Design review of a minibinder against a Microviridae nonstructural protein

The target was a nonstructural protein from unclassified Microviridae, or possibly one domain of it.

Target sequence: MEPQRKGIYAVRDLVADYILSGLIMENTDAPAIRAFHDALANPQSMLAQHPKDYVLLDLGEINLDTGVIIGATPIIIATGSSWLEQKERAEL

Starting binder sequence: RFPQLVVRRGDRIKVTPIPESDIARIADYYLRVAEQAPDDLLAVLEDPDGNVVFAFRKSGDEVYAYFSADDAPVVAAEVERLLR

In silico complex, binder last:
Amino acid sequence: MEPQRKGIYAVRDLVADYILSGLIMENTDAPAIRAFHDALANPQSMLAQHPKDYVLLDLGEINLDTGVIIGATPIIIATGSSWLEQKERAEL
Amino acid sequence: RFPQLVVRRGDRIKVTPIPESDIARIADYYLRVAEQAPDDLLAVLEDPDGNVVFAFRKSGDEVYAYFSADDAPVVAAEVERLLR
Repeated sequence: MEPQRKGIYAVRDLVADYILSGLIMENTDAPAIRAFHDALANPQSMLAQHPKDYVLLDLGEINLDTGVIIGATPIIIATGSSWLEQKERAEL
Repeated sequence: RFPQLVVRRGDRIKVTPIPESDIARIADYYLRVAEQAPDDLLAVLEDPDGNVVFAFRKSGDEVYAYFSADDAPVVAAEVERLLR
């Protein structure tokens, strides 16, 4: 049986060059990407104002059995540009 | 097909499709990350035909970055060596 883990994610503004406050914990990339896309689609969020500025990062993981956090070099796993392209194609 | 970002982090490899319009910004971001990253990082961005557009790795305090369509076979060989 594999140990329980969650991924640690964050949104980064590639233009302003900072990570938005708040970390996201999800079991896998898919729900984290969904949360990122939901924020891009929400007109009240800052992400919706400039969706191409943002990317979603995978920052590492936490072992839920021990509490050990393995932080690592960020991996870009989703981009606002990709979401916008997919949204525009779906509306045709 | 989109360009693909391939990142090896520990024993995990992630492949993420990246729109061509993001390549320059993503390459620039990873160059800055490489100065602070833990050891053994490799990130490779491939075009849809499988040619390496850029690659970087960190070994200790040294960072190696490759930006070259001019020398793609050398870059590809180095990337394959690092992914093993």

All structures and effects on binding described here were predicted by computer, and none was measured.

Round 1 made the edit A24->V in the binder's first helix, and its predicted effect on binding was about neutral. Neither alanine nor valine kept a steady contact with the target, so the extra bulk apparently had nothing there to press against. The starting design remained the baseline.

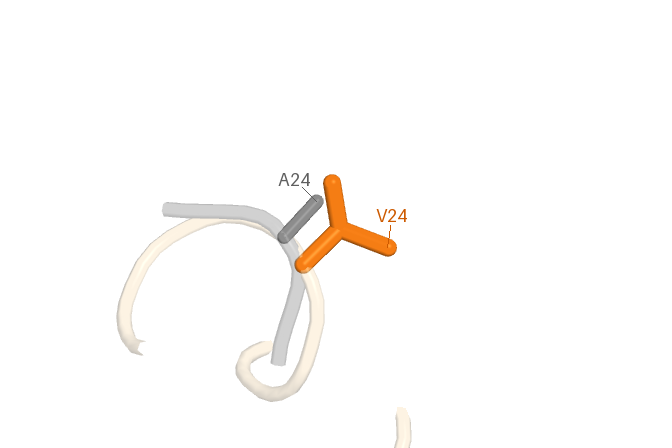
A24->V, with no target residue near enough to draw; close-ups show the old side chain in gray, the new one in orange and target residues in blue. Each close-up shows one of several predicted models, with close polar atoms joined by dashes; the text goes by what most predictions agree on, which may be fewer bonds.

In round 2, swapping in I18->M left a design predicted to bind more weakly. The isoleucine sat in a binder loop and only grazed target T79, yet with methionine the binder could not be placed confidently. So faint a contact did not explain the loss, though the branched isoleucine may have supported the loop better than a flexible methionine. The edit was dropped.

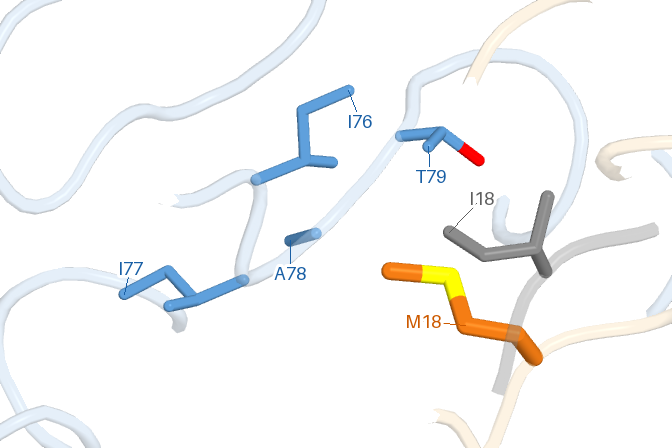
I18->M beside target I76, I77, A78 and T79.

Round 3 tried K14->R/D22->S, and there was reason to expect weaker binding. In the baseline, K14 on the binder's second strand formed salt bridges with target D29 and D58, and D22 on its first helix hydrogen-bonded to target S81. The variant had no reliable pose. Arginine kept the positive charge in a bulkier group, while serine lost aspartate's charge and some of its reach. Either could have spoiled the fit, and neither was kept.

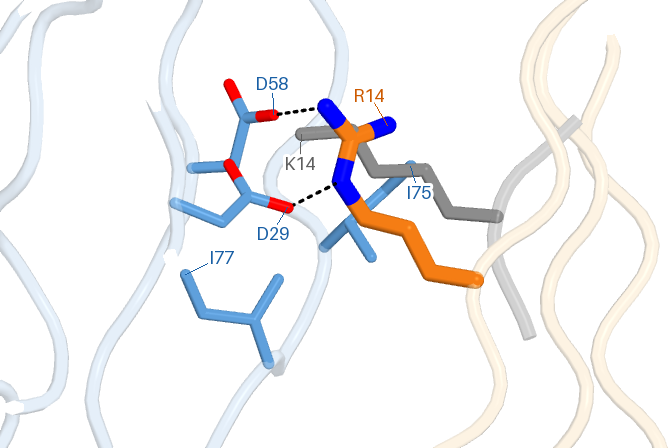
K14->R with target D29, D58, I75 and I77.

What R9->K/R12->W/Y29->Q produced in round 4 was much weaker predicted binding. Binder R9, on the first strand, had formed a salt bridge with target D58, hydrogen-bonded to the backbone of target D58 and T73, and lain against target A72, T73 and I75. Binder Y29, on the first helix, had rested on target R12, L57 and I76, while the binder's own R12 had sat near the like charge of target R5. The variant could not be positioned with confidence and was discarded. Lysine's smaller hydrogen-bonding group and the loss of the tyrosine ring were both plausible causes.

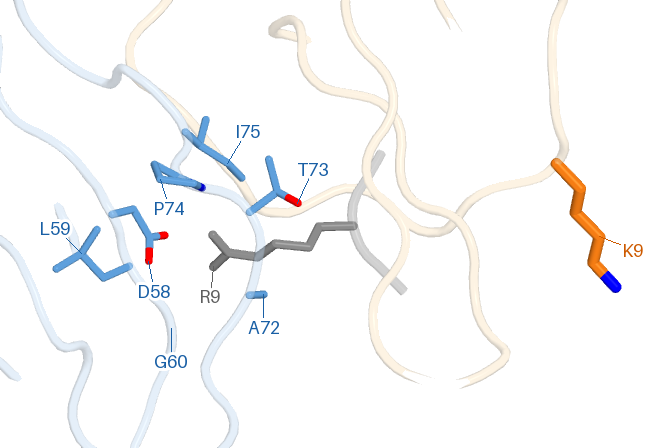
R9->K laid onto the earlier design's pose, near target D58, A72, T73 and I75.

Round 5 suggested that A34->V might render the binder more potent than the baseline in predicted binding. This position in the binder's first helix had no lasting contact with the target before or after, so the contacts offered no explanation. A larger hydrophobic side chain could have improved packing within the binder. The design with V34 became the baseline.

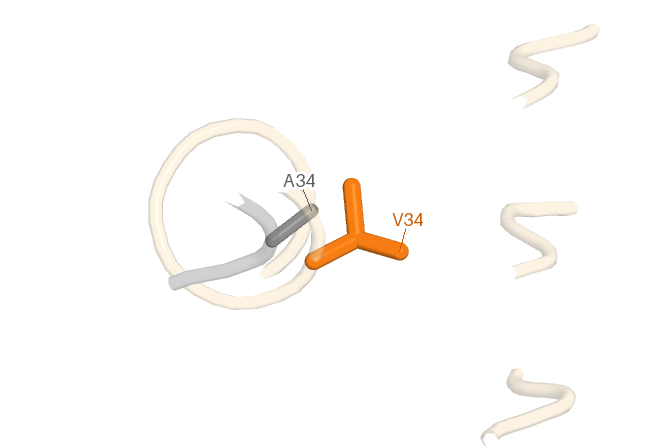
A34->V, with no target residue close enough to be shown.

Round 6 tested I18->L, whose computed effect on binding was negative. The binder loop lost its light touch on target T79. Elsewhere, binder F2 came to rest on target R89 and binder R25 gained a hydrogen bond to the backbone of target K52, but the added contacts did not translate into a better result. Moving the side chain's branch point may have altered how the loop sat. The baseline kept I18.

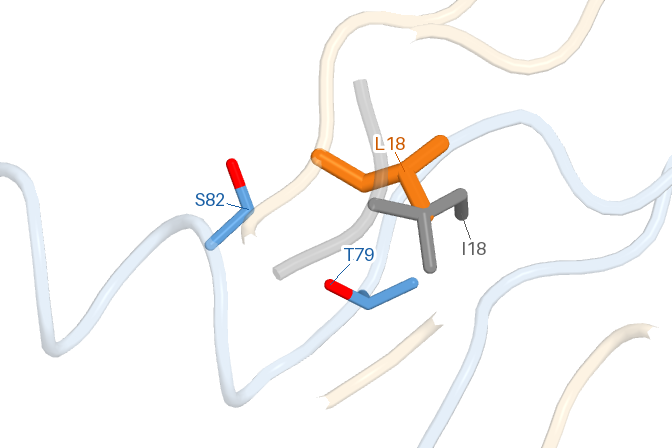
I18->L near target T79 and S82.

Swapping in D22->G/R32->I in round 7 left the binder far weaker in the prediction. Both positions lay in the binder's first helix, where D22 had bonded to target S81 and R32 had formed a salt bridge with target D17, despite the nearby positive charge of target R12. No dependable complex emerged. Neither replacement could make those side-chain interactions, and glycine also tends to loosen helices, so the loss could not be assigned to one edit. Both were set aside.

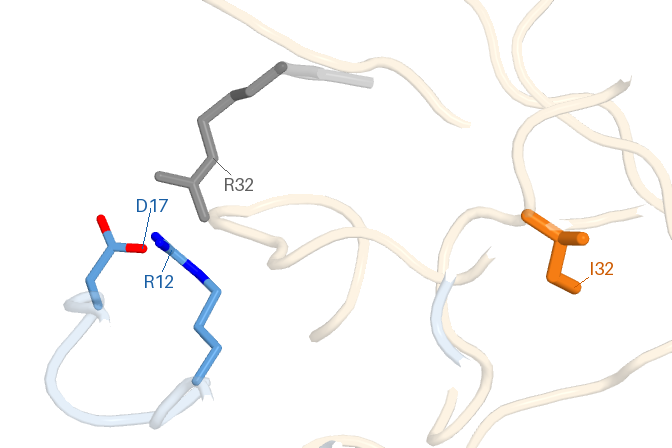
R32->I laid onto the earlier design's pose, beside target R12 and D17.

In round 8, there was reason to expect that Y29->W/R32->F made binding weaker. Tryptophan at binder position 29 still lay against target R12, L57 and I76, but exchanged target L14 for P74. Phenylalanine at binder position 32 gave up the salt bridge to target D17 and found no steady contact in its place. Binder T16 gained packing on target I76. The lost charge pair was a likely cost, although the larger ring at 29 could also have contributed. The baseline stood.

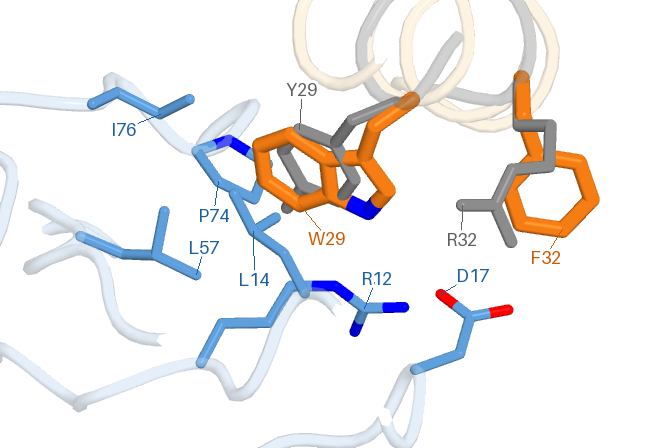
Y29->W/R32->F with target R12, L14, D17, L57, P74 and I76.

What came of I18->E/R25->K/L41->F in round 9 was a large drop in predicted binding. In the baseline, binder R25 lay along target L14 and V15 and formed a salt bridge with target D53. Binder L41, on the third strand, leaned on target T73, and binder I18 brushed target T79. The variant's placement was too uncertain to read. It had a charge in a formerly hydrophobic loop position, a shorter basic side chain and a bulkier strand residue, any of which might have hurt. None was retained.

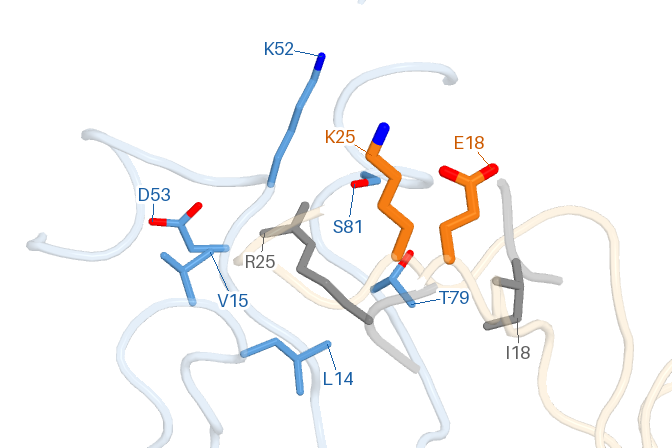
R25->K and I18->E laid onto the earlier design's pose, with target L14, V15, K52, D53, T79 and S81.

Round 10 brought D39->E/L42->V, which the prediction suggested might make the binder more potent. Binder D39, in a loop, had hydrogen-bonded to target T73. Glutamate kept that bond and also reached the backbone of the same residue, while binder P38 lost its packing there. The longer side chain was a reasonable explanation for the gain. Binder position 42, on the third strand, had no steady target contact as either residue, but an indirect contribution could not be excluded. Both edits entered the baseline.

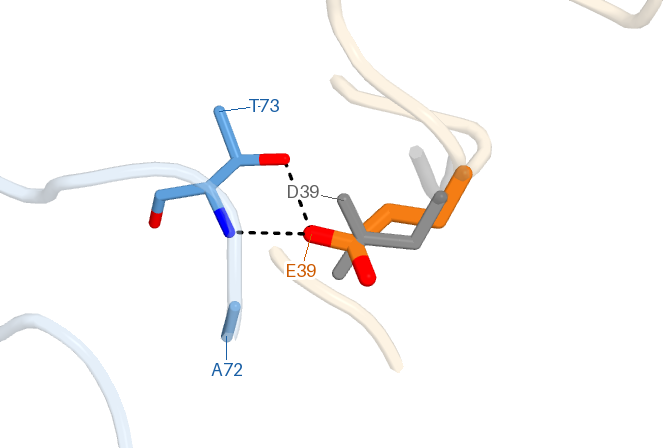
D39->E next to target A72 and T73.

In round 11, the modelled effect of V7->L/R9->N/S21->T on binding was strongly negative. Binder V7 had sat against target I75, binder S21 had skimmed target S81, and binder R9 had linked target D58 to the stretch around target T73. The variant gave no trustworthy pose. Asparagine, short and neutral, was unlikely to replace arginine's salt bridge or its reach, though the other edits were not tested separately. The baseline was unchanged.

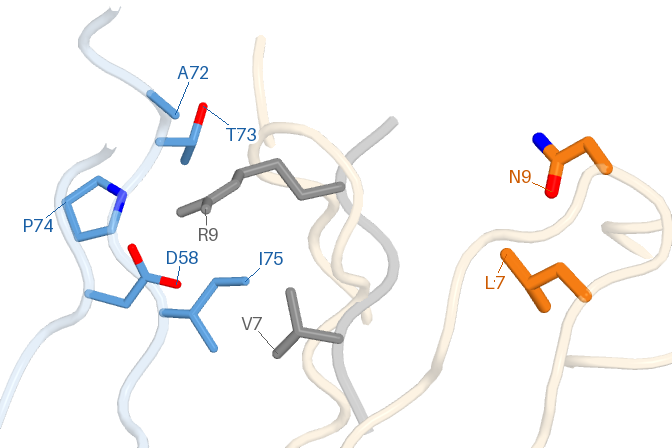
R9->N and V7->L laid onto the earlier design's pose, with target D58, A72, T73, P74 and I75.

Swapping in R12->K/K14->M/E39->Q in round 12 gave a binder predicted to be much weaker. The pose shifted, and binder K12 took over the contacts that K14 had made with target D29, D58 and I75, while binder M14 settled on target I77. Binder Q39 touched target A72 and kept only the backbone bond to target T73. Binder T16 lost its hold on target I76 and I77, and binder R25 left target V15. The acidic patch seemingly drew in the relocated lysine at the expense of the neighboring contacts. The edits were rejected.

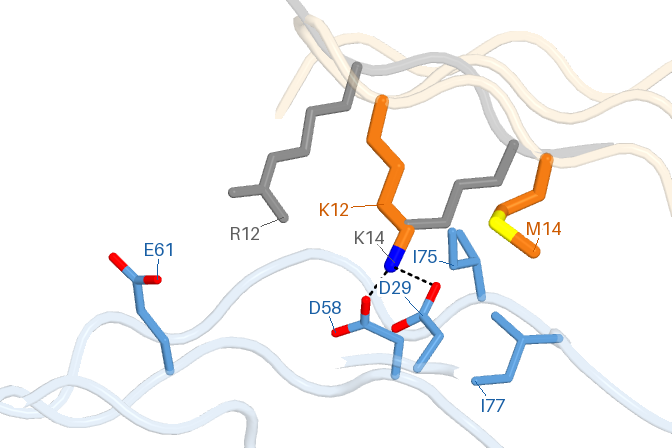
K14->M and R12->K with target D29, D58, E61, I75 and I77.

Round 13 repeated I18->L on the newer baseline, and there was reason to expect far weaker binding. The leucine lightly touched target T79 and S82, where isoleucine had brushed target I76 and T79. Binder D22 and R25 gained hydrogen bonds to target T79 and the K52 backbone, respectively. However, binder R25 came away from target L14 and V15, and binder F2 from target S82. As in round 6, a small edit changed contacts well beyond itself, which suggested a structural role for binder I18. It stayed in place.

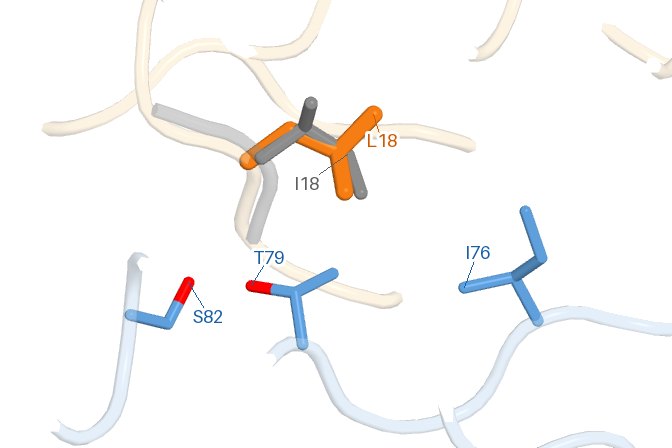
I18->L with target I76, T79 and S82.

What Y29->A/V33->E yielded in round 14 was much weaker computed binding. Binder Y29 had covered target R12, L14, L57 and I76, and binder V33, a helical turn away, had just reached target T73 and P74. The variant could not be seated reliably. Alanine was probably too small to cover that largely hydrophobic patch, and a glutamate at its edge may have added to the cost. Neither edit went forward.

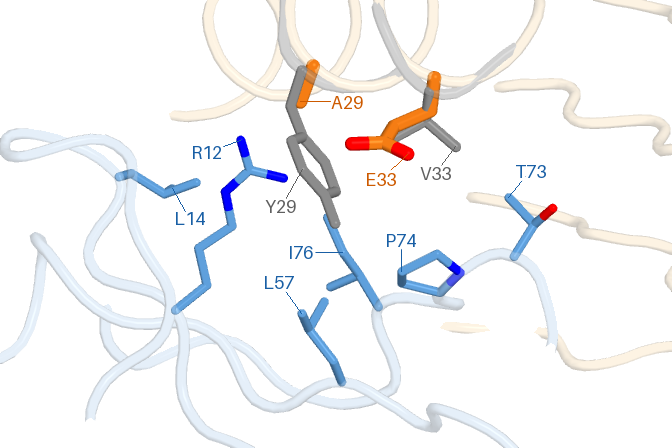
Y29->A/V33->E with target R12, L14, L57, T73, P74 and I76.

In round 15, the prediction was that R12->Q/P19->N/Y29->F might leave the binder far less potent than the baseline. Binder P19, in a loop, had nestled against the target helix at S81, S82 and E85, while binder R12 had only grazed target E61. In the variant the pose moved, and none of the edited residues held a steady contact, even the ring at 29. Binder F2 also parted from target S82 and E85, and binder R9 lost its packing on target T73. So broad a rearrangement could not be traced to one edit, and all were dropped.

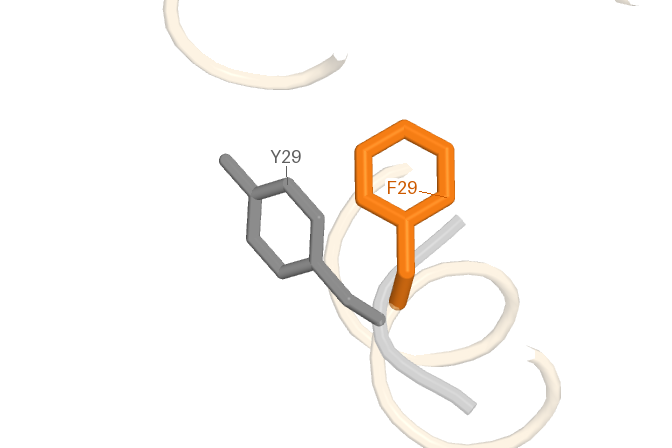
Y29->F with the old binder laid onto the new pose and no target residue near enough to draw.

Round 16 introduced R1->S/F2->M/Y64->T, and the predicted effect on binding was positive. Binder position 1, at the chain's start, and position 64, on its fifth strand, made no steady target contact in either design. Binder F2 had pressed on target S82 and E85, which methionine merely brushed. The contacts therefore did not account for the gain, which might have arisen within the binder's own fold. All three edits joined the baseline.

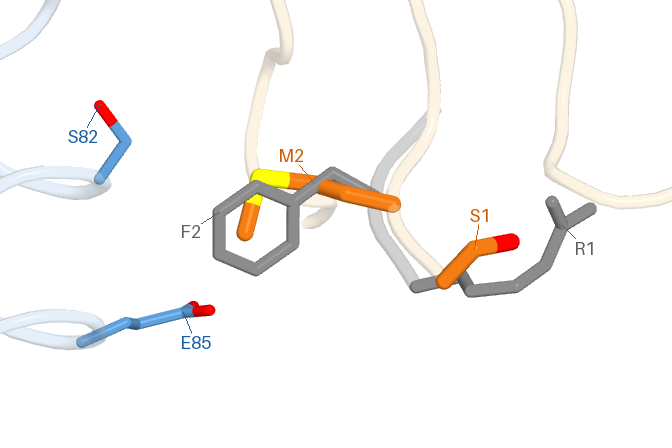
F2->M and R1->S near target S82 and E85.

Swapping in P19->G/D28->R/Y29->F in round 17 left a design expected to bind far more weakly. Binder G19 retained only a faint contact with target S81, and binder position 28 stayed off the interface. Binder F29 kept target R12, L57 and I76 but traded target L14 for P74. Binder K14 lost its salt bridge to target D58, binder R9 its bond to that residue's backbone, and binder A37 its packing on target T73. New contacts from binder M2, L5 and R12 to target E85, I76 and D58, respectively, evidently did not compensate. Proline's rigidity or tyrosine's hydroxyl may have mattered, but as in round 15 they were removed together. The baseline held.

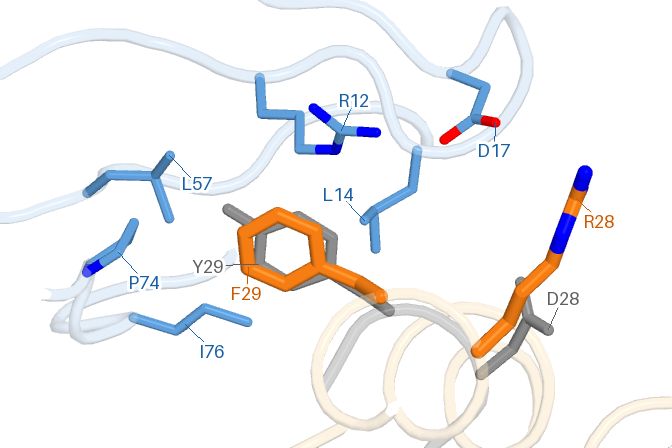
Y29->F and D28->R with target R12, L14, D17, L57, P74 and I76.

Round 18 paired I18->L/R84->Q, and there was reason to expect weaker binding. The leucine still grazed target T79 but no longer target I76, and position 84, at the binder's end, had no steady contact either way. Binder D22 gained a hydrogen bond to target T79, while binder R25 slipped off target V15. Leucine was the likelier cause, given its results alone in rounds 6 and 13. The pair was not kept.

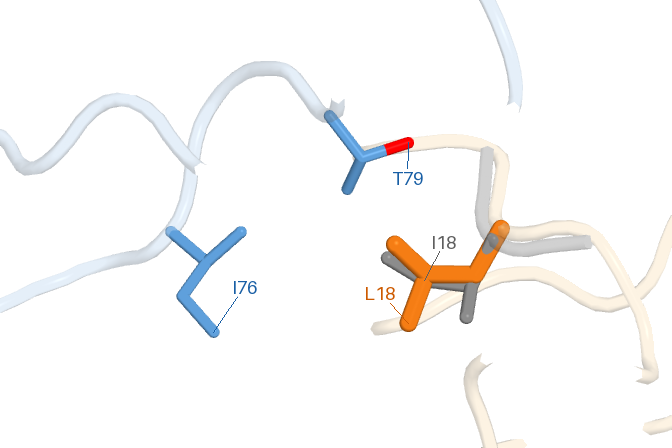
I18->L beside target I76 and T79.

What M2->E/R9->L/D22->L produced in round 19 was far weaker predicted binding. No convincing pose was found. The leucines could reproduce neither the polar bonds from binder R9 to target D58 and T73 nor the bond from binder D22 to target S81. Glutamate at binder position 2 might also have been repelled by target E85, which methionine had lightly touched. These possible causes could not be separated, and the variant was discarded.

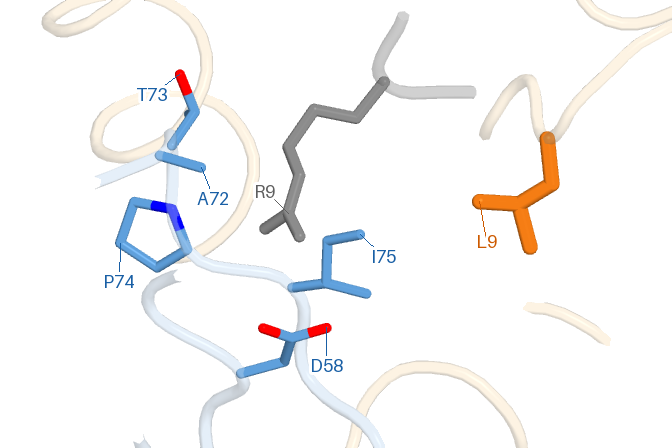
R9->L laid onto the earlier design's pose, with target D58, A72, T73, P74 and I75.

The best design was the baseline set in round 16, carrying R1->S/F2->M/A34->V/D39->E/L42->V/Y64->T. It was predicted to bind far better than the starting design, and its interface was modelled with confidence.

Final binder sequence: SMPQLVVRRGDRIKVTPIPESDIARIADYYLRVVEQAPEDLVAVLEDPDGNVVFAFRKSGDEVTAYFSADDAPVVAAEVERLLR

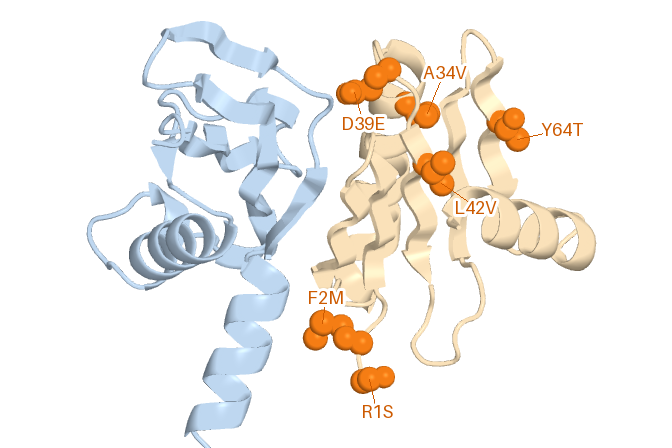
The whole final complex, with the target in pale blue, the binder in pale orange and the side chains that differ from the start as orange spheres.

The predictions favored a binder that gripped the target's T73 to I77 stretch through both packing and backbone hydrogen bonds. Hydrophobic binder residues V7 and I26 covered target I75 and I76, respectively. Binder T16 bonded to the backbone of target I76, and binder Y30 to that of target P74 and I76. Around target T73, the favored arrangement had binder A37 and L41 for packing and a glutamate at 39 long enough to reach the backbone.

On either side of that stretch, the predictions favored binder R9 and K14 facing the acidic patch of target D29 and D58, and binder Y29 over target R12, L14, L57 and I76. They also favored a rigid proline at binder 19 and a hydrogen-bonding aspartate at 22 against the target helix around S81, with arginines at binder 25 and 32 to lie along target L14 and V15 and to pair with target D17. These positions were only ever edited in combination, so each individual preference remained an inference.

The changes to avoid, by these predictions, were those that removed or relocated the charges at binder 9 and 14, replaced Y29 even with another ring, or stripped the polar groups from 22 and 32. Binder position 18 favored isoleucine despite its slight contact, since even leucine or methionine alone lowered predicted binding. The favored edits lay at the rim of the interface or away from it, and left its central side chains intact.